Designing an antibody Fv against an eIF-2B gamma-like protein

How does an antibody grip a surface where acidic and basic side chains sit side by side and hydrophobic footholds are scarce? That is the problem posed by this patch of loops on the translation initiation factor eIF-2B subunit gamma-like protein. Covering a charge strips away its water, so a binder generally has to offer a partner in return. All structures and effects on binding described here are computed predictions, not laboratory measurements.

Target sequence: MKEGLCFRVSTLGLYIEANKQVSKLLPDLCPEEPLVHSSAQIVSKHLVGVDCLIGPDTQVGEKSSIKHSVIGSSCVVKDRVTLTNCLLMNSVTVEEGSNIQGSVICNNAVIENGADIKDCLVGNGQRIEAKAKRVNEVIVGNDQLMEI

Starting Fv: VH: QVQLQQSDAELVKPGASVKISCKASGYDFTDYSIHWVKQKPEQGLEWIGYIWPDDDDTKYNEKFKGKATLTADKSSSTAYMQLNSLTSEDSAVYFCKMGPYYYWGQGTTLTVSS VL: DIVMTQSQKFMSTSLGNRVSVTCKASQNIRRGLAWFQQKPGQSPKTLIYSATRRHSGVPDRFTGSGSGTDFTLTINNVQSEDLAEYFCQQDYGKPHTFGGGTKLEIK

Co-folded model of the target and the binder:
């Protein structure tokens, strides 16, 4: 009961908010428009796929691979990060060596060193500890979980 | 419990070479870069460069090209910095650091004197 | 090279006060700034990374703020153990560069 209901409600709310943020980033998108905002800095541009959107003031460090992903504004993606099929909203920090697949990372979240995240939804402001392995989870604040 | 343990202080003559070690523990050594920093009394800190231990990828501050050589030994989880053709200007405390800012070694004092 | 300037080399304060250490970059470095504490005779210790994020184990009385070119480390409720030198570092561009440091003394 708690897990099933909590996931559906939390996932829908976070999904709706993520769609709102992506919509803010997409107004400039057209068949020929740039995929990377001019104020973003990407050190290893050859590792960023043509099917990615990268918002203003976002930093992407050396040897960081980004494919099939949308990254919002003011994010910090450190060196040797792998992002595949992800939505990063705004002001997200991803520390060195983290691997994120198929996930939505909401505003102000911090993914610490070497975390391995697959098919997760990481709520606003959440911190994922270093070397954590998270699969198919909805991660929100403890005070936002339904109490039993 | 991340720890970077550097080799002991060195007293060497001008023109010699020295190799400073930095042994890492508490994490997977190949997952993070190792950076090196020079600190002279009252002159602040200078970034020397980094090495990625998994593929030996290096970057150097141009000021230290030819002076410093960075290497790493994955089997012992140890990074090394060799300083060549030492002069009194190389006398300083040298730090290794995990990544751009995560954890610092204790420092190795190098004294170059005639 | 990106120049990092800490205009105040020395600051004095009393226990319990609030102090602000400033750092200015010669160009827009976004949020690519860290703060370190170095106590006398010790190696540096990381306080803040990415301009505003506290490193593990750092008391919440240390806060970082700013982006772009102007950055501030604020120490609330200064304690006797805060006697140290404070440095900023940018990791936005290479070579990484450091501010000249600010020494905090407690009267």
């Amino acid at each position: 009961m708690k897990e099933g209901l909590c996931f559906r409600v939390s996932t829908l709310g976070l999904y709706i908010e993520a769609n709102k943020q992506v919509s803010k980033l997409l107004p400039d998108l057209c068949p020929e428009e740039p995929l990377v905002h001019s104020s973003a800095q990407i050190v290893s541009k050859h590792l960023v796929g043509v099917d990615c959107l990268i918002g203003p003031d976002t930093q992407v460090g050396e040897k960081s691979s980004i494919k099939h992903s949308v990254i919002g504004s003011s994010c910090v993606v450190k060196d040797r990060v792998t992002l595949t099929n992800c939505l990063l909203m705004n002001s997200v920090t991803v520390e060195e060596g983290s691997n994120i697949q198929g996930s939505v990372i909401c505003n102000n979240a911090v993914i610490e060193n070497g975390a391995d995240i697959k098919d997760c939804l990481v709520g606003n402001g959440q911190r994922i500890e270093a070397k954590a392995k998270r699969v198919n989870e909805v991660i929100v604040g403890n005070d936002q979980l339904m109490e039993i | 419990q991340v720890q970077l343990q550097q080799s002991d202080a060195e007293l060497v003559k001008p023109g010699a070479s020295v190799k400073i070690s930095c042994k890492a523990s508490g994490y997977d050594f190949t997952d993070y870069s190792i950076h090196w920093v020079k600190q002279k009394p009252e002159q602040g800190l200078e970034w020397i460069g980094y090495i990625w231990p998994d593929d030996d990828d290096t970057k150097y501050n141009e000021k230290f090209k030819g002076k410093a050589t960075l290497t790493a030994d994955k089997s012992s989880s140890t990074a090394y910095m060799q300083l060549n053709s030492l002069t009194s200007e190389d006398s300083a405390v040298y730090f290794c650091k995990m990544g751009p800012y995560y954890y610092w070694g204790q420092g190795t004092t190098l004294t170059v004197s005639s | 090279d990106i120049v990092m300037t800490q205009s105040q080399k020395f600051m004095s304060t009393s226990l319990g006060n609030r102090v602000s250490v400033t750092c200015k970059a010669s160009q827009n470095i976004r949020r690519g700034l860290a703060w370190f504490q170095q106590k006398p005779g010790q190696s540096p210790k990381t306080l803040i990374y990415s301009a505003t994020r506290r490193h593990s184990g750092v008391p919440d009385r240390f806060t970082g703020s700013g982006s772009g070119t102007d950055f501030t480390l604020t120490i609330n409720n200064v304690q006797s153990e805060d006697l140290a030198e404070y440095f900023c570092q940018q990791d936005y561009g290479k070579p990484h560069t450091f501010g000249g440091g600010t020494k905090l003394e407690i009267k």

The prefixes H: and L: mark the binder's heavy and light chains, and residues without a prefix belong to the target. Numbering runs sequentially along each chain. Each mutant is built on the current lead, which at first is the starting Fv.

1. True or false: H:P100F/L:Y49R/L:Y92R would favor binding to the target. False; it is predicted to disfavor binding. In the current lead, H:P100 in CDR-H3 rests against E96, framework residue L:Y49 lies against E95, and L:Y92 in CDR-L3 touches Q59 and hydrogen-bonds to Q41. The mutant cannot be placed reliably on the target, so its contacts are unknown and no single edit can be blamed. The current lead stays.

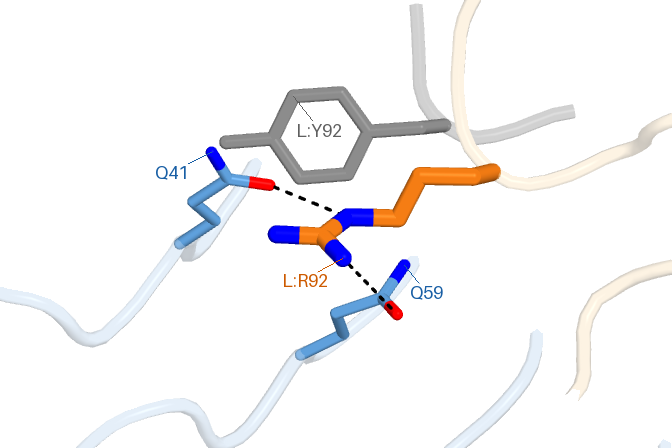
L:Y92R beside Q41 and Q59, with the old side chain in gray, the new one in orange and target residues in blue. These views use one predicted model apiece and draw its polar contacts as dashes; some don't hold up in repeat predictions, and the text doesn't count them.

2. Might H:Y102F make this a weaker binder? Yes, it is predicted to be weaker, and it is dropped. H:Y102 in CDR-H3 lies against E95 and N113 and hydrogen-bonds to E95. Phenylalanine keeps the ring but lacks the hydroxyl. The mutant's placement is uncertain, but so small an edit suggests that the polar tip helps hold the starting arrangement.

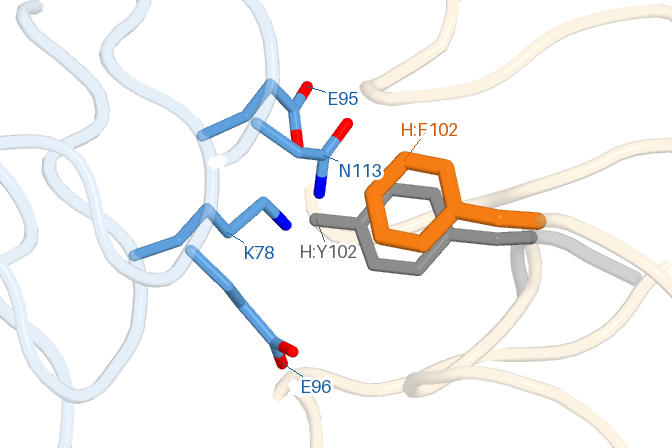
H:Y102F with K78, E95, E96 and N113.

3. Does H:Y32W/L:R31W/L:Y49T weaken or strengthen the association? It greatly weakens the modelled association and is discarded. H:Y32 in CDR-H1 ordinarily touches N113, and L:Y49 touches E95. L:R31 in CDR-L1 leans on V76 and makes hydrogen bonds with Q59 and the backbone of S74. Two bulky indoles and a short threonine may fit these spots poorly, though there is no dependable complex to confirm it.

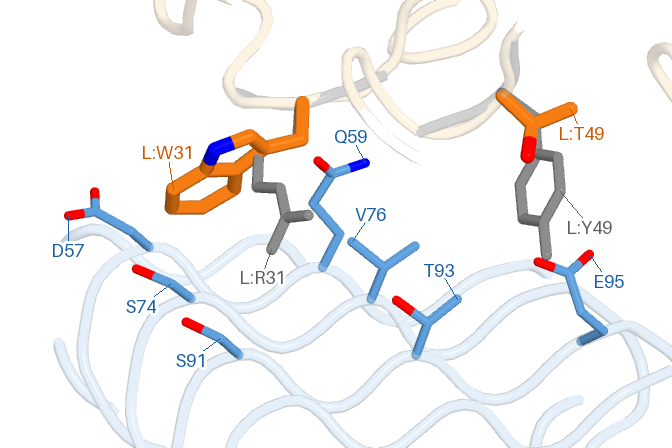
L:R31W and L:Y49T laid onto the earlier pose, near Q59, S74, V76 and E95.

4. What happens to binding with L:Y92L? Predicted binding is roughly unchanged, so the current lead stays. Leucine gives up the hydrogen bond to Q41, keeps contact with Q59 and reaches V76, a suitable nonpolar partner. Elsewhere, H:Y32 meets K131 and L:Y49 gains a hydrogen bond to E112. The Q41 bond therefore seems replaceable.

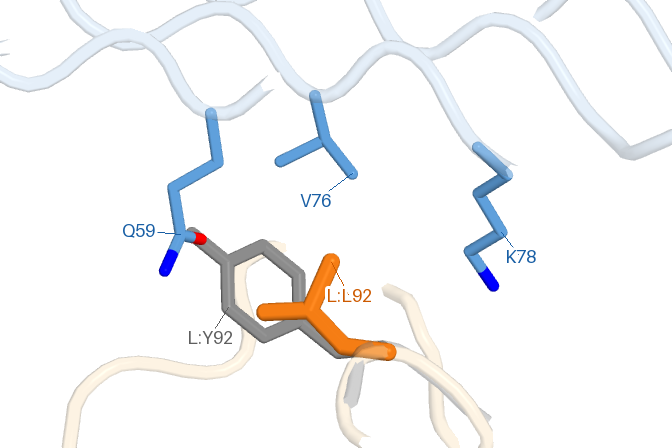
L:Y92L near Q59, V76 and K78, with the old binder laid onto the new pose.

5. Does H:W52D improve binding? No, it makes predicted binding much worse and is rejected. H:W52 in CDR-H2 spreads its ring against both R80 and E96. Aspartate could in principle pair with the arginine, but it removes that broad surface and may repel the glutamate. This remains an inference, since the mutant has no clear binding mode.

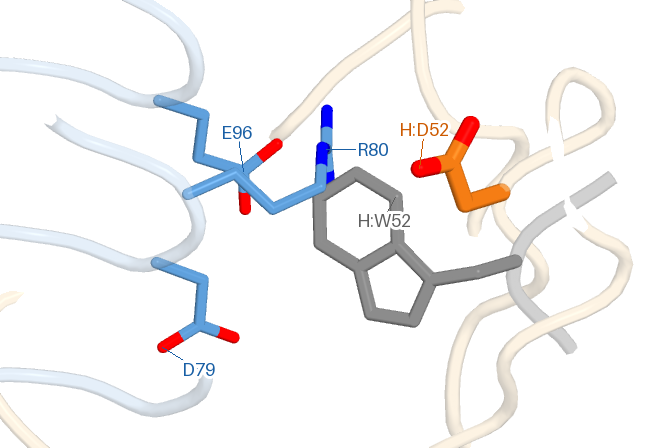
H:W52D with D79, R80 and E96.

6. True or false: H:Y102D/L:R30Y/L:R53T would favor binding. False; it is expected to disfavor binding strongly, and the current lead stands. Besides replacing the tyrosine at E95, it removes two arginines. L:R30 in CDR-L1 forms a salt bridge with D57 and bonds to the S39 backbone, while L:R53 in CDR-L2 bonds to the backbones of S91 and N108. With three polar anchors altered and no trustworthy pose, their costs cannot be separated.

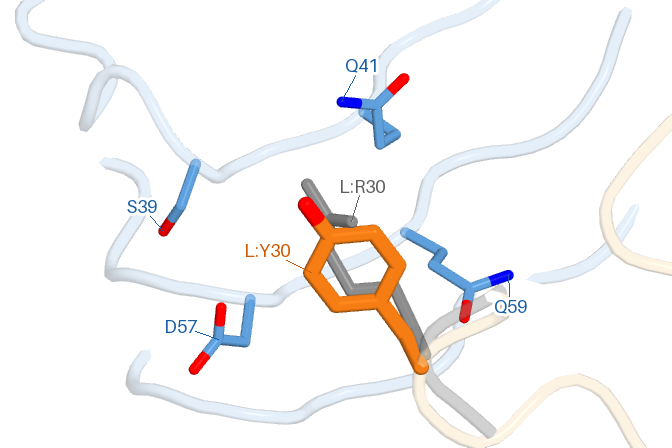
L:R30Y with S39, Q41, D57 and Q59.

7. Would you expect H:G99D to give a weaker binder? It does, by a large computed margin, and glycine stays. H:G99 in CDR-H3 only grazes E96. Aspartate adds bulk and negative charge near that glutamate and restricts the loop's backbone. Any of these could hurt, and the mutant's placement is too uncertain to say which.

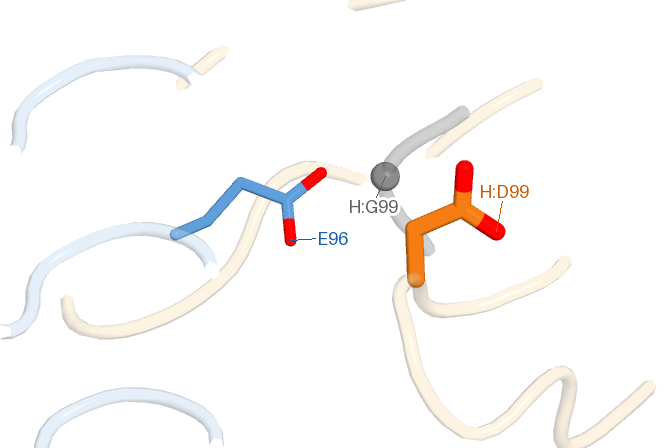
H:G99D beside E96.

8. Does H:D55W/H:K59H/L:Y92S weaken or strengthen the association? It sharply weakens the predicted association and is set aside. In CDR-H2, H:D55 forms a salt bridge with R80, and H:K59 just brushes E62. Tryptophan cannot supply that salt bridge, histidine is mostly uncharged, and serine offers Q41 and Q59 little surface. Each is a plausible cost, but no reliable complex emerges to distinguish them.

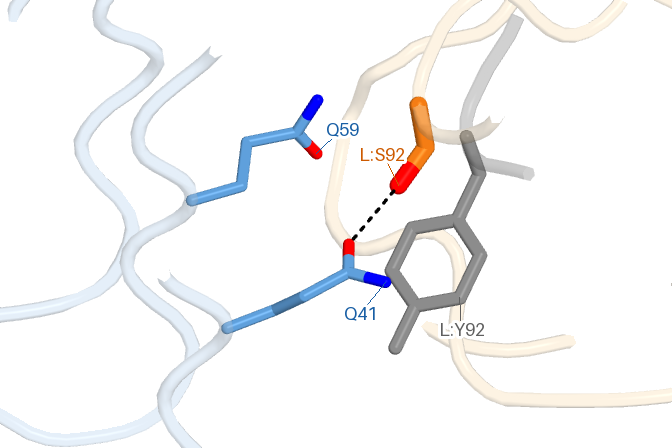
L:Y92S with Q41 and Q59.

9. What happens if we go with H:Y32W/H:D54Y/H:Y102P? Modelled binding gets far weaker, so none of these edits is kept. They enlarge the ring beside N113, remove the CDR-H2 carboxylate of H:D54 that pairs with R80, and replace the tyrosine at E95 with proline. Proline might also distort CDR-H3, although the new contacts cannot be read with confidence.

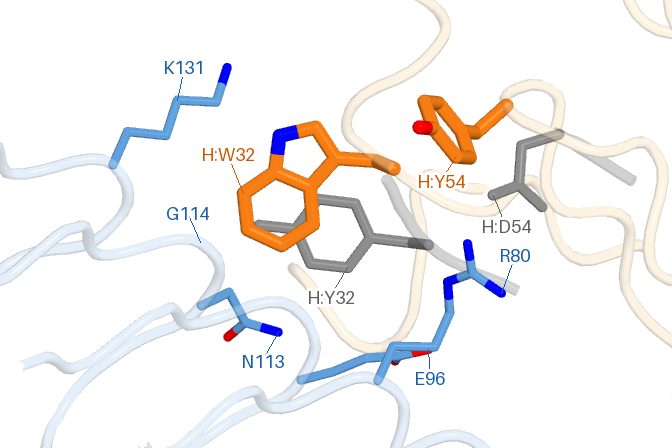
H:Y32W and H:D54Y near R80, E96, N113 and K131.

10. Does H:D55G improve binding? No, predicted binding is worse, and aspartate stays. This time the side chain of H:D55, which pairs with R80, is removed with no accompanying edit. The mutant's pose is unresolved, but the result suggests that this charge pair matters. Added loop flexibility could also contribute.

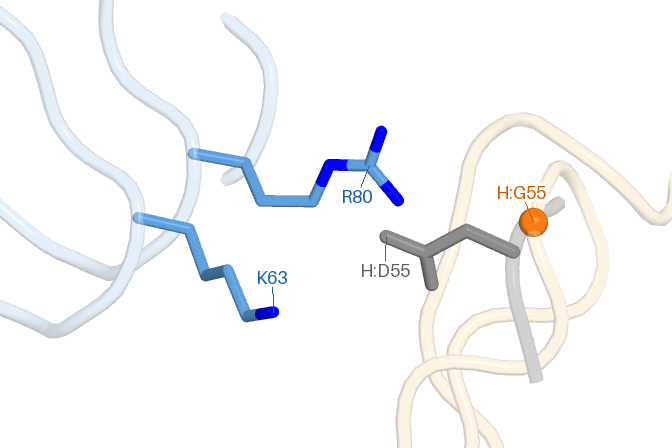
H:D55G with K63 and R80.

11. True or false: H:K59Q/H:G99A/L:I29F would favor binding. False; the prediction is weaker binding, and the current lead holds. The original residues make only glancing contact: H:K59 with E62, H:G99 with E96, and L:I29 in CDR-L1 with Q59. Those contacts do not explain the loss, and the mutant has no well-defined placement. Altered loop shape or the lost positive charge might be responsible.

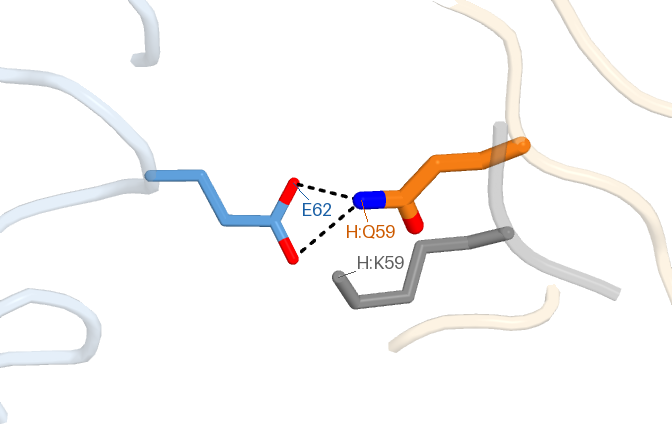
H:K59Q beside E62.

12. Could L:G32Q make this a weaker binder? Not weaker; it is predicted to be far stronger, and it becomes the current lead. L:G32 in CDR-L1 scarcely reaches Q59, whereas glutamine settles against V76, and the binder shifts on the target. H:Y50 gains a hydrogen bond to D79, H:K59 presses against E62, and L:R30 also meets V76. Meanwhile H:Y101 leaves K78, and both H:Y101 and H:Y102 lose their hydrogen bonds to E95. Glutamine can cover a valine with its methylenes while keeping a polar tip, but the gain may owe as much to the rearranged interface, which apparently manages without those E95 bonds.

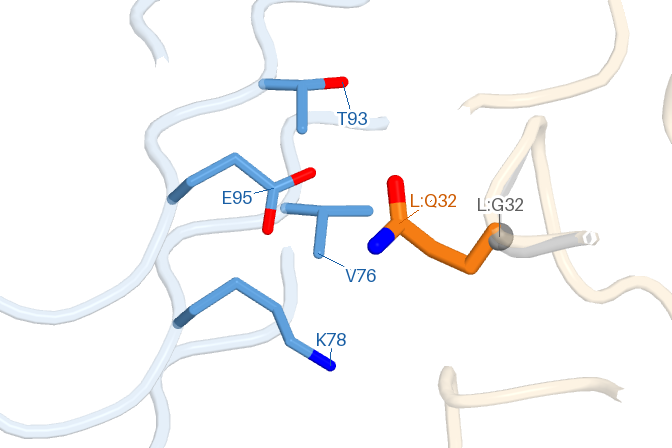
L:G32Q near V76, K78, T93 and E95, with the old binder laid onto the new pose.

13. Does H:Y50L/L:R31M/L:Y49Q weaken or strengthen the association? It weakens the computed association and is not carried forward. In the shifted pose, H:Y50 in CDR-H2 hydrogen-bonds to D79, L:R31 to T93 and the backbones of S91 and N108, and L:Y49 to E112. Leucine and methionine cannot donate such bonds and hold no lasting contact, while glutamine merely skims E95. H:Y101 regains its bond to E95, but H:W52 loses touch with E96. The lost hydrogen bonds, taken together, are a likely cause.

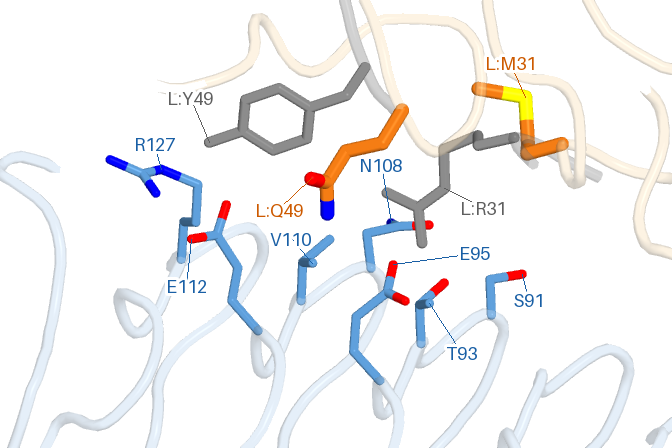
L:R31M and L:Y49Q near S91, T93, E95, N108 and E112.

14. What happens to binding with H:D56G? Predicted binding improves, making this mutant the current lead. Neither aspartate nor glycine at this CDR-H2 position makes steady contact with the target, and the one gain is a hydrogen bond from H:Y32 to N113. The effect appears indirect. Glycine may ease the turn or relieve repulsion within a run of four aspartates.

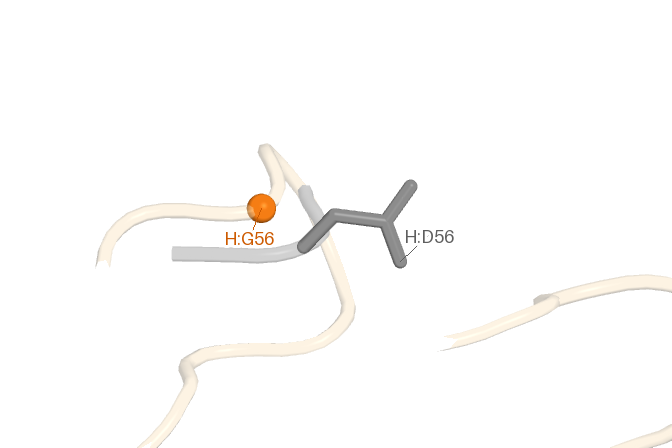
H:D56G, with no target residue close enough to be drawn.

15. Does H:D54T/L:R30Y/L:Y92L improve binding? Yes, modelled binding improves, and all three edits enter the current lead. L:Y30 keeps the arginine's hydrogen bond to the D57 backbone and its contacts with S74 and V76, and adds Q59. H:T54 gives up a salt bridge to R80, and L:L92 loosens its hold on Q59 and V76. Elsewhere, H:D31 nestles against K131, while H:Y32 loses its hydrogen bond to N113 and H:D55 its salt bridge to K63. With so many losses, the contacts do not readily explain the gain, and no one edit earns the credit. L:R30Y also appears in mutant 6, so accompanying edits or pose seem to matter.

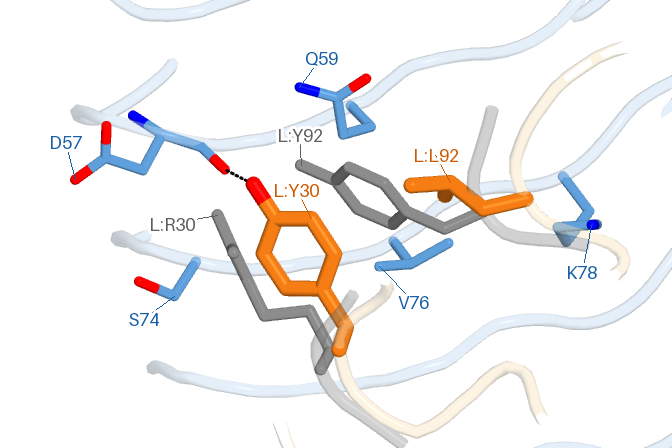
L:R30Y and L:Y92L with D57, Q59, S74, V76 and K78.

16. True or false: H:Y32L/H:Y102E/L:S50T would favor binding. False; predicted binding is about the same, and the current lead is retained. H:L32 keeps the tyrosine's contact with N113 but trades K131 for E96. H:E102 hydrogen-bonds to N113 instead of lying against it, and L:T50 in CDR-L2 meets V110 where serine only brushes E95. H:S33 also bonds to E96, and L:L92 moves against Q59. These exchanges appear to balance, suggesting that neither tyrosine is indispensable in this pose.

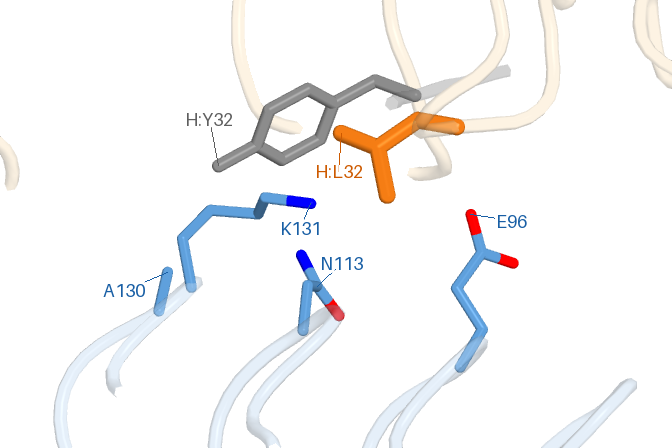
H:Y32L with E96, N113, A130 and K131.

The best design overall is mutant 15, which carries H:D54T/H:D56G/L:R30Y/L:G32Q/L:Y92L. It is predicted to bind far better than the starting Fv, and its interface is modelled with confidence.

Final Fv: VH: QVQLQQSDAELVKPGASVKISCKASGYDFTDYSIHWVKQKPEQGLEWIGYIWPTDGDTKYNEKFKGKATLTADKSSSTAYMQLNSLTSEDSAVYFCKMGPYYYWGQGTTLTVSS VL: DIVMTQSQKFMSTSLGNRVSVTCKASQNIYRQLAWFQQKPGQSPKTLIYSATRRHSGVPDRFTGSGSGTDFTLTINNVQSEDLAEYFCQQDLGKPHTFGGGTKLEIK

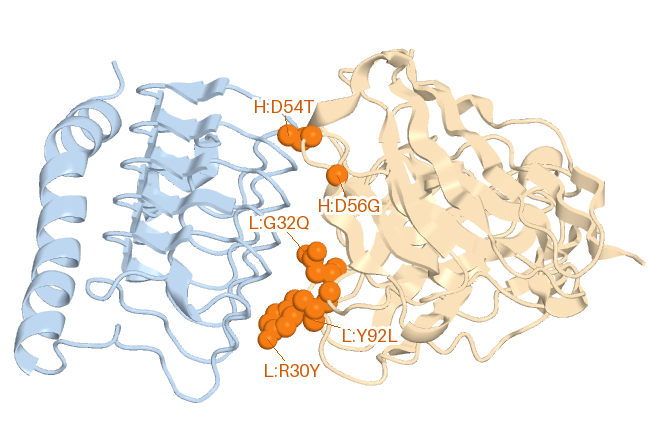
The whole final complex, with the target in pale blue, the binder in pale orange and side chains that differ from the start as orange spheres.

So what does this target want from a binder? The predictions favor charges matched one neighborhood at a time. Binder carboxylates meet the basic residues: H:D55 and H:D57 at R80, H:D57 at K63, H:D31 at K131 and L:D91 at K78. The lysines H:K59 and L:K94 answer E62 and D79, while the broad ring of H:W52 spans R80 and E96. The match is imperfect, since L:R53 sits close to the like-charged R127.

On the light chain, the predictions favor covering V76, with glutamine at L:32 as the clearest single gain and tyrosine at L:30 alongside it. They also favor keeping hydrogen-bond donors at L:R31, facing S91, T93 and N108, and at L:Y49, facing E112 and R127. Glycine suits H:56 despite making no steady contact. L:92 accepts leucine, and H:32, H:54 and H:102 tolerate some change in the shifted pose, at least in combination.

The predictions argue against aspartate at H:52 or H:99 near E96, against removing the carboxylate of H:D55, and against replacing H:Y50, L:R31 and L:Y49 together with side chains that lose their hydrogen bonds. The first two warnings come from the starting pose, and a contact's value is worth checking again whenever the binder moves.